Client: The target is a NUDIX domain-containing protein from Bacillota, and the binder is a 74-residue minibinder.
Target sequence: MTKIDCSFTCENNWFRCRAGAIVLKDGNVLLVYGKTARHYYSPGGAIHLGERIEDAIKRELFEETGVEFQVDRLLCVVENFFKGRYGSIDGKTCHTIQFFYLMKAPQQMTFSARSVNLDGDAEELVWLPIDQLEQYDIRPATLASLIRQPPQHFSVMVNDER
Starting binder sequence: NEEAREKDNDLVDSIMDKMRKILAKVRETGEATEEQREAFLRLAGLVLELLARHDSPPPPEFLELLEEYEELFG

Predicted complex (target, then binder):
């Protein structure tokens, strides 16, 4: 059966509901580098219609790494507003609602992980040192602080870069 | 167990949908990149791994994806 993303475009507006993972191990965080996007973001992806969000993040991580991850807890929801700068969202007014999950640390750091997005653009999983995150373009802008200091209590954040 | 089998079947369906989308993009653009080839093959490997956990035969849809892959990348 065809899977349908919780995402749509209406005129020049683009919406997506996304699950993102915070995966930490040995002072490093697992991120994705999008070659066309030229920035880093959390592993994850759109939630399917009818899919529980916690199941979506486990599915996305398995698809990206081949490894079954366990959820530690939901950290926060980020409402993200930005202008699209690449691919199919170029020039669009973008609005995402992203659920960020802290994952239990994996047993391994090496994954056989080559991927492409829906536009065919290359994506690469990379481990970055948490104490050097300011050297990298990581989006949304709130993600670096979530990585450095995962909140103890659930919160909702807004990242407005319009 | 049955719960694990059902979850793995859902994963197989999701992964095959991603494989299908890679092939659809190649048909749309008329160009196949090495990154698309590698991504397709890695996803196919994950499907085979999941099927092997349950001694399940490849579904016909998976075999059709492999045939289309050969047409587009061969």
Nothing here has been tested at the bench; the structures and every effect on binding are a model's predictions.

Client: Trial 1 combines D17E and K25M in the binder's helix 1 with R42I in helix 2. How does it fare?

Consultant: It is expected to be a weaker binder than the starting design, which stays the running best. Binder Lys25 lies against target Asp119, and Met25 still does. Arg42 hydrogen-bonds to the backbone of target Glu63 and Arg114; Ile42 only rests against Ser112 and Ala113. Glu17 loses Asp17's faint touch on Thr2 and Lys3. One inference is that Met25 gives up a positive charge beside an acid, but the three changes aren't separated.

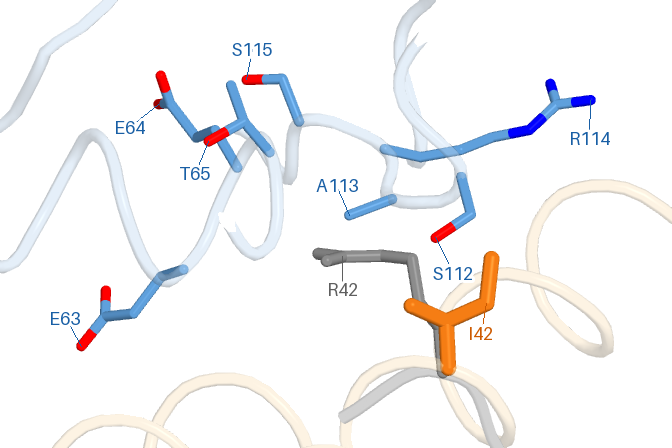
Close-up of R42I, with the old side chain gray, the new one orange and target residues Glu63, Arg114 and their neighbours blue. Throughout, dashed lines are the polar contacts of just the one model drawn; the discussion ignores those that don't recur across predictions.

Client: Trial 2 puts A39E, L50F and R53V together, all in helix 2.

Consultant: The modelled interface deteriorates badly, so the changes are dropped. Glu39 touches target Arg114 and Val116, where Ala39 met Ser115 and Val116. Phe50 keeps Leu50's contact with Phe62 and adds Glu68. Val53, however, only grazes Glu68, which Arg53 holds in a salt bridge. A likely factor is that valine has no charge to offer that acid, though the trial cannot assign blame.

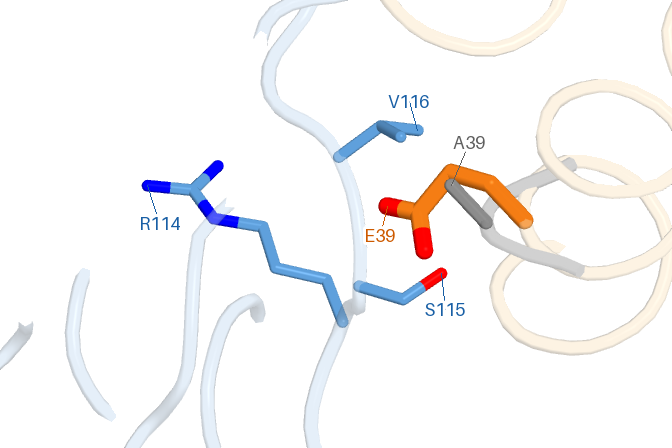
Close-up of A39E beside target residues Arg114, Ser115 and Val116.

Client: Trial 3 changes two acids in helix 1: D8F and D10N.

Consultant: This one comes out behind in the prediction, and the running best stands. The contacts don't explain why. Asp8 sits near target Glu68, an unfavorable pairing of like charges, and Phe8 removes it while making no lasting contact of its own. Asn10 gains a hydrogen bond to Lys3, which Asp10 only brushes.

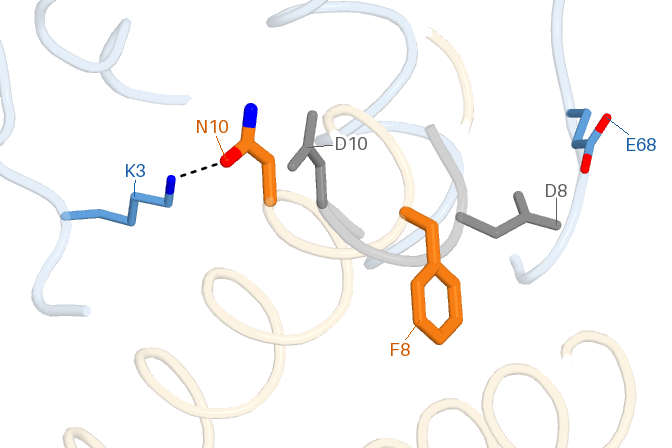
Close-up of D8F and D10N, with target residues Lys3 and Glu68.

Client: Trial 4 pairs L11F in helix 1 with R53H in helix 2.

Consultant: It is expected to be a much weaker binder, and neither change is kept. In the running best, Leu11 nestles against target Arg59 and Phe62, while Arg53 pairs with Glu68. The model settles on no reliable placement for the variant, so its new contacts can't be read. Phenylalanine's extra bulk may be hard to fit at position 11, but that is only an inference.

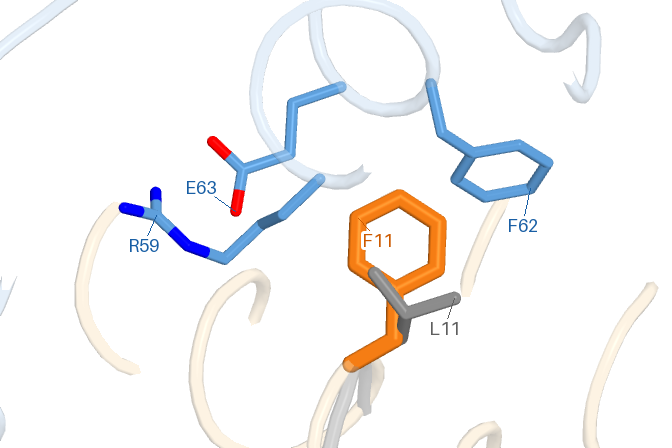
Close-up of L11F, the variant laid onto the earlier design's pose, with target residues Arg59, Phe62 and Glu63.

Client: Trial 5 is a single change in helix 2, E38H.

Consultant: The prediction barely moves, so the running best is unchanged. Glu38 forms a salt bridge with target Arg114, and His38 has no lasting contact. Since losing that bridge costs almost nothing, it probably contributes little to predicted binding.

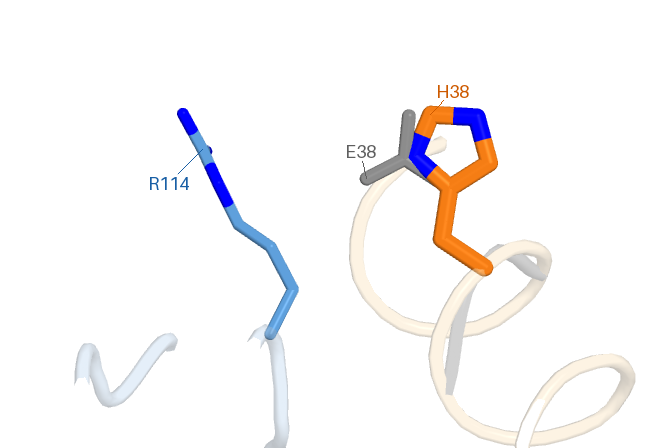
Close-up of E38H beside target residue Arg114.

Client: Trial 6 is K25R, alone, in helix 1.

Consultant: The modelled interface improves, and K25R is carried forward. Lys25 touches only Asp119; Arg25 lies against Asp119 and Gly120 and forms a salt bridge with Asp121. The likely reason is charge: a positive side chain now engages two acids. Elsewhere, Asp10 gains a salt bridge with target Lys3, while Glu35 and Ala39 lose contacts with Ala122 and Ser115.

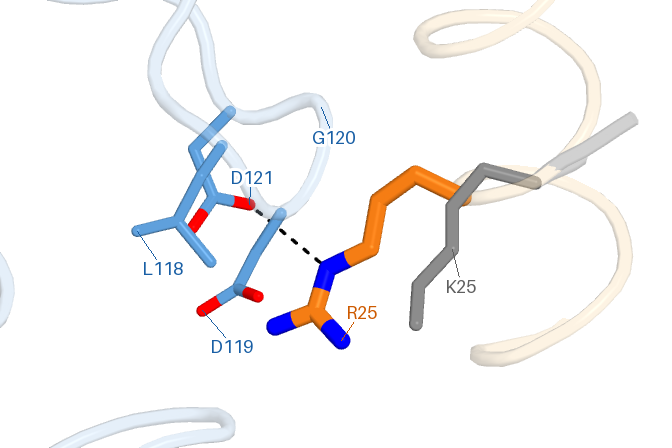
Close-up of K25R, with target residues Leu118, Asp119, Gly120 and Asp121.

Client: Trial 7 adds K21R in helix 1 and E49R in helix 2 to that design.

Consultant: Together they come out ahead in the prediction, and both join the running best. Lys21 makes only glancing contacts; Arg21 hydrogen-bonds to the backbone of target Asn117 and lies along Leu118, Asp119 and Gly120. Glu49 touches nothing steadily, whereas Arg49 covers Phe62 and hydrogen-bonds to the backbone of Gly66. Arginine's size and hydrogen-bonding capacity plausibly help at both sites, but their shares are unknown.

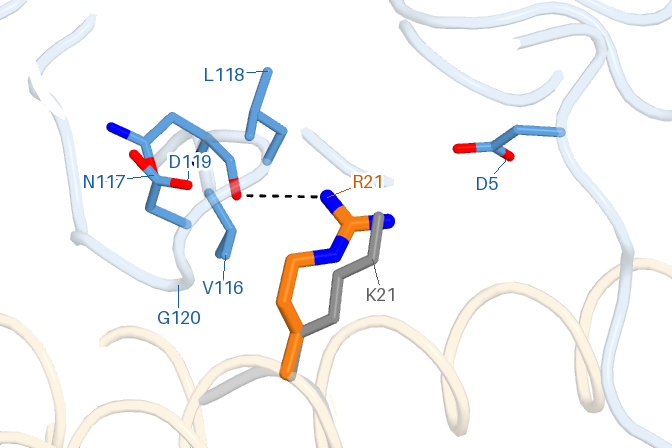
Close-up of K21R, with target residues Asp5 and Val116 through Gly120.

Client: Trial 8 tries R42S in helix 2 with Y69H in helix 3.

Consultant: There is little to choose between this variant and the running best, which is retained. Arg42 hydrogen-bonds to the backbone of target Glu63, Glu64, Ser112 and Arg114; Ser42 keeps only the bond at Ser112 and some contact with Ala113. Residue 69 has no steady contact either way. The wide reach of Arg42 therefore seems to add little, unless Y69H hides a cost.

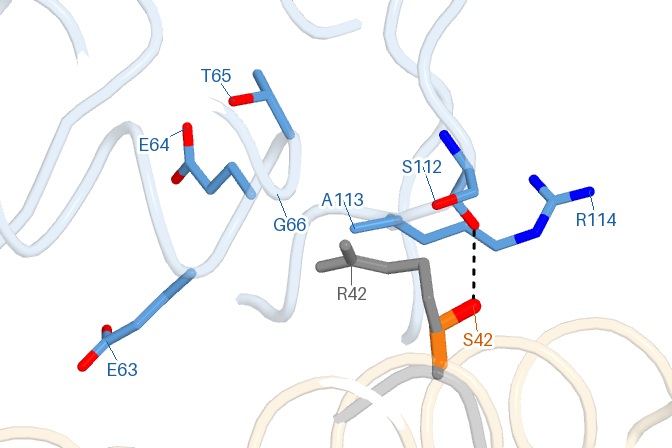
Close-up of R42S, with target residues Glu63 to Gly66 and Ser112 to Arg114.

Client: Trial 9 reverses the charge at one helix 1 position: R21E.

Consultant: It is expected to be a far weaker binder, so Arg21 stays. Glu21 keeps contact with target Leu118 but loses the hydrogen bond to the backbone of Asn117 and the contacts with Asp119 and Gly120. The disturbance spreads: Arg25 loses its salt bridge with Asp121, and Lys18 its salt bridge with Glu60. Repulsion between Glu21 and nearby Asp119 is a reasonable inference.

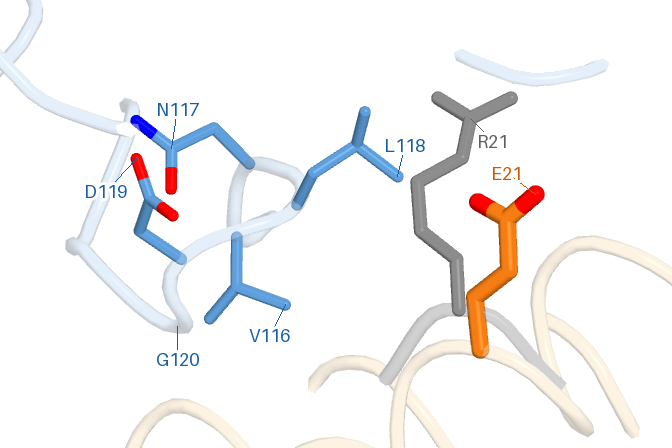
Close-up of R21E, with target residues Val116 through Gly120.

Client: Trial 10 is D17S, again in helix 1.

Consultant: Predicted binding is essentially level, and the running best keeps Asp17. That residue touches target Thr2 and hydrogen-bonds to the backbone of Lys3; Ser17 has no steady contact. These interactions with the target's first residues appear to be worth little.

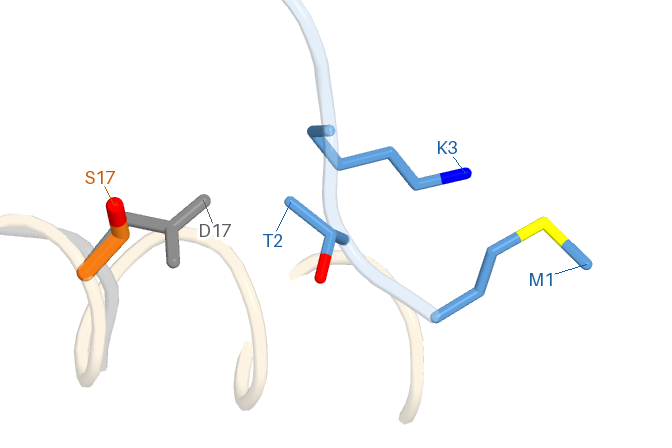
Close-up of D17S, with target residues Met1, Thr2 and Lys3.

Client: Trial 11 is K7R, near the start of helix 1.

Consultant: No real difference is predicted, and Lys7 remains. It only grazes target Asp55, and Arg7 doesn't hold even that contact. The swap preserves the positive charge and gives up very little, which fits a flat result.

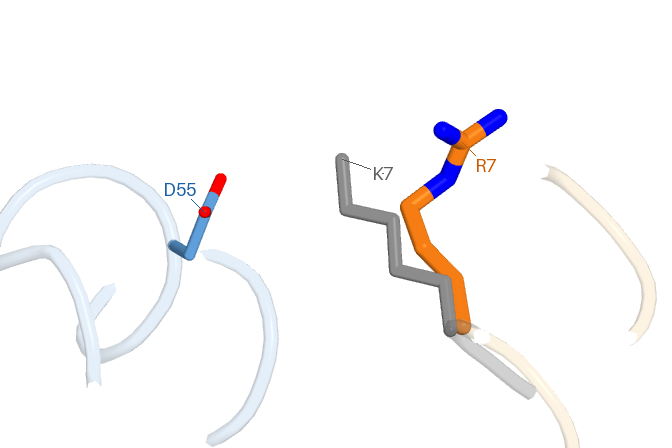
Close-up of K7R beside target residue Asp55.

Client: Trial 12 joins I22V in helix 1 with R49W in helix 2.

Consultant: The modelled interface deteriorates sharply, and both changes are rejected. Val22 still rests on target Val116, as Ile22 does. Trp49 still covers Phe62 but loses Arg49's hydrogen bond to the backbone of Gly66. Losing that polar contact may matter, though the smaller Val22 could also contribute.

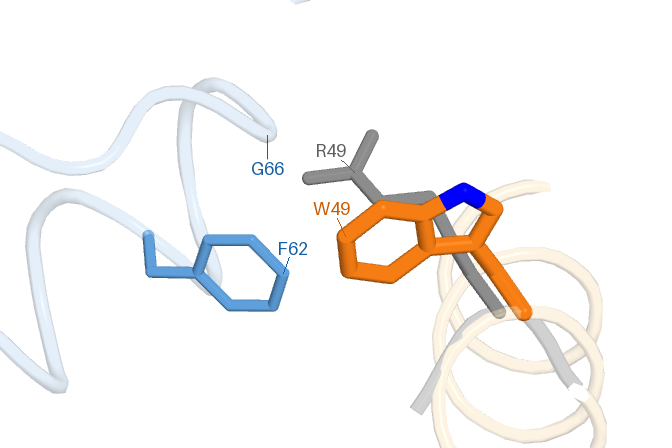
Close-up of R49W, with target residues Phe62 and Gly66.

Client: Trial 13 is R25E, on its own in helix 1.

Consultant: This falls far behind in the prediction, so Arg25 is retained. The salt bridge with target Asp121 disappears, and Glu25 merely skims Leu118, Asp119 and Gly120. Arg21 also loses its hydrogen bond to the backbone of Asn117. Like charges probably repel here, because the new acid faces a patch that already holds two.

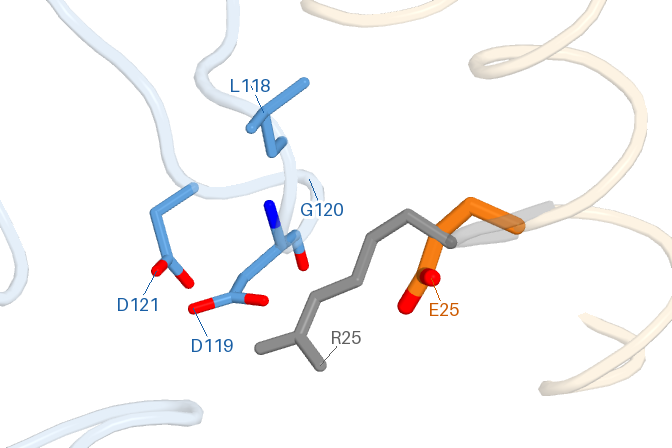
Close-up of R25E, with target residues Leu118, Asp119, Gly120 and Asp121.

Client: Trial 14 combines K18V in helix 1 with E38K and L43N in helix 2.

Consultant: It is expected to be a much weaker binder, and the running best stands. There, Lys18 bridges target Glu60 and Glu63, Glu38 pairs with Arg114, and Leu43 lightly touches Glu63 and Val116. The variant has no trustworthy predicted placement, so its contacts can't be compared. Removing Lys18's positive charge beside two acids is one plausible cause among three changes.

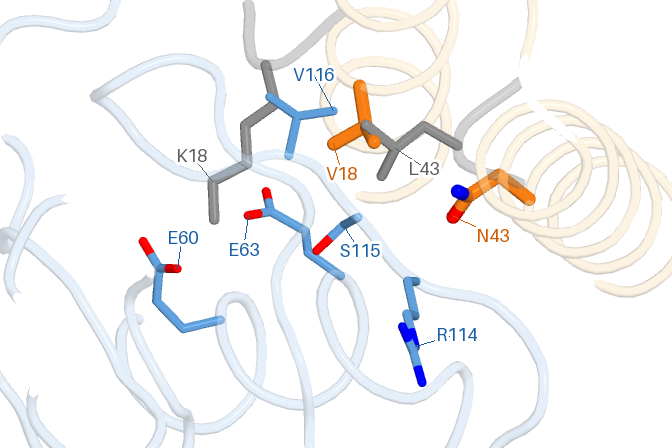
Close-up of K18V and L43N, with target residues Glu60, Glu63, Arg114, Ser115 and Val116.

Client: Trial 15 makes neighbouring changes in helix 1, D10P and L11V.

Consultant: The prediction puts this pair far behind, and neither is kept. Pro10 only brushes target Lys3, with which Asp10 forms a salt bridge. Val11 stays on Phe62 but loses Leu11's contacts with Arg59 and Glu63. The smaller valine probably covers less of the surface, but the effect of proline can't be separated from it.

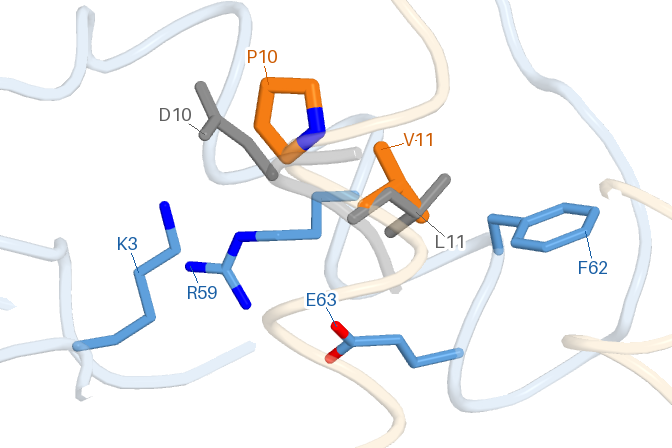
Close-up of D10P and L11V, with target residues Lys3, Arg59, Phe62 and Glu63.

Client: Trial 16 has R21Y in helix 1, plus E35D and A39I in helix 2.

Consultant: The modelled interface becomes much worse, so all three are discarded. Yet two positions gain contacts: Asp35 forms salt bridges with target Lys35 and Arg114, and Ile39 spreads over Arg114, Ser115, Val116 and Ala122. Tyr21, by contrast, has no steady contact, and Arg25 loses its salt bridge with Asp121. Tyrosine's lack of positive charge is a likely handicap near Asp119, though the trial doesn't isolate it.

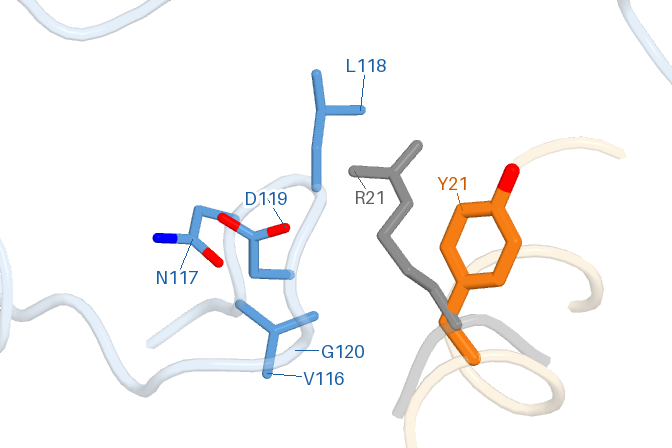
Close-up of R21Y, with target residues Val116 through Gly120.

Client: Trial 17 brings back D17S and R42S and adds L43Y in helix 2.

Consultant: The trio comes out ahead in the prediction, and all three changes enter the running best. Tyr43 rests against target Glu63, Ser115 and Val116 and hydrogen-bonds to the backbone of Val116, where Leu43 made only slight contact. Ser42 hydrogen-bonds to the backbone of Arg114, and Ser17 touches nothing steadily. D17S alone was neutral, as was R42S alongside Y69H, so L43Y is the likeliest source of the gain. It was never tried alone. Tyrosine can offer both an aromatic face and a polar group.

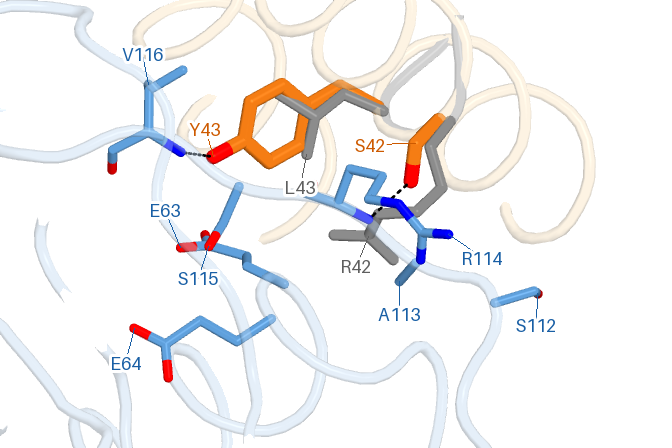
Close-up of R42S and L43Y, with target residues Glu63, Glu64 and Ser112 through Val116.

Client: Trial 18 makes helix 2 more hydrophobic with E35L, Q36L and A39I.

Consultant: It is expected to be a weaker binder, and the running best holds. Leu35 keeps contact with target Ala122 but loses Glu35's salt bridge with Lys35. Leu36 loses Gln36's hydrogen bond to the backbone of Gly120. Ile39 gains contact with Val116 and Ala122, without rescuing the set. The leucines probably fail to replace those polar interactions.

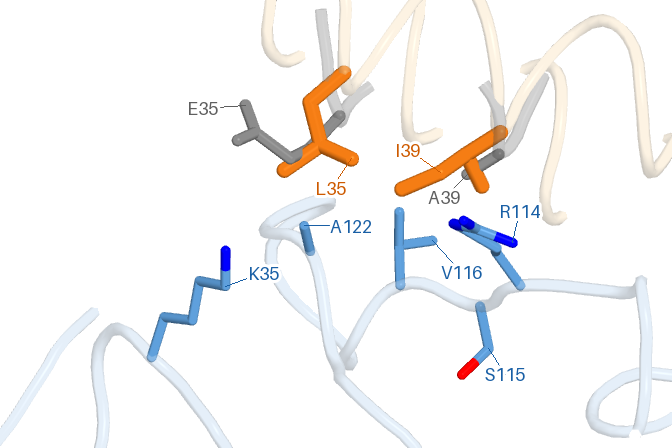
Close-up of E35L and A39I, with target residues Lys35, Arg114, Ser115, Val116 and Ala122.

Client: Trial 19 pairs K18S in helix 1 with R49L in helix 2.

Consultant: The variant lands far behind in the prediction, and both original residues stay. Lys18 bridges target Glu60 and Glu63; Arg49 covers Phe62 and hydrogen-bonds to the backbone of Gly66. No dependable placement is predicted for the variant, so its contacts are unknown. Both changes remove positive charge from an acidic neighbourhood, a plausible but unseparated cause.

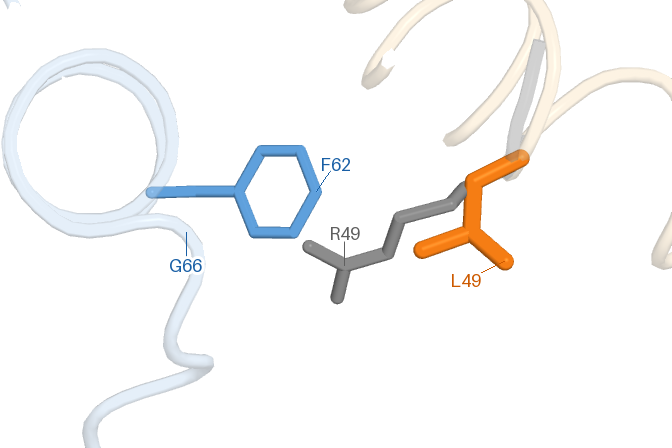
Close-up of R49L, the variant laid onto the earlier design's pose, with target residues Phe62 and Gly66.

Client: Which design is the overall best?

Consultant: The one from trial 17, carrying D17S, K21R, K25R, R42S, L43Y and E49R. It is expected to be a far stronger binder than the starting design, and its interface is modelled with confidence.
Final binder sequence: NEEAREKDNDLVDSIMSKMRRILARVRETGEATEEQREAFLSYAGLVLRLLARHDSPPPPEFLELLEEYEELFG

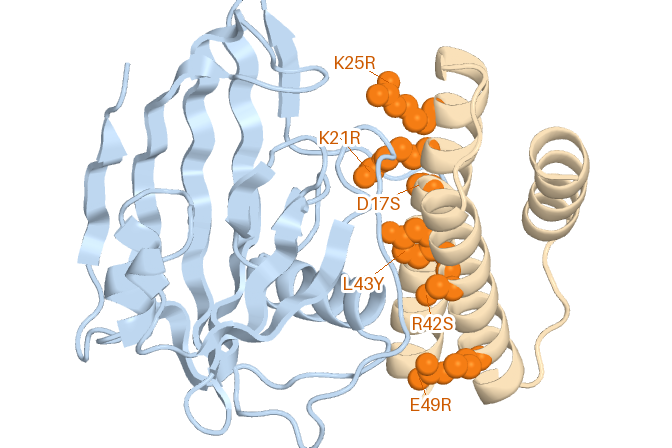
The whole final complex, target pale blue and binder pale orange, with the side chains that differ from the start as orange spheres.

Client: What does this target want from a binder?

Consultant: The predictions favor positive charge in helix 1 facing the target's acids. Position 25 is the clearest case: arginine beats lysine, and glutamate is very poor. Position 21 also favors arginine; glutamate alone is very poor there, while the gain over lysine came with E49R. Lys18, facing Glu60 and Glu63, looks worth keeping, though its replacements were tested only in combinations.

Around Phe62, the predictions favor keeping Leu11, since sets with a larger or smaller side chain there did badly. Arg49 suits the edge of this patch, where it also reaches the backbone of Gly66; sets with tryptophan or leucine fell far behind. Near Val116, a tyrosine at position 43 looks valuable, with the caveat that it arrived alongside two other changes.

Polar partners deserve care too. Glu35 meets Lys35, Gln36 reaches the backbone of Gly120, and Arg53 pairs with Glu68; sets that replaced them lost ground. Positions 7, 17 and 38 are more tolerant: each accepted one single change at no predicted cost.

What to avoid is an acid facing Asp119 and Asp121, or trading polar contacts for greasy bulk. Nor should contacts simply be counted: Ile39 gained several in two sets that still fell behind.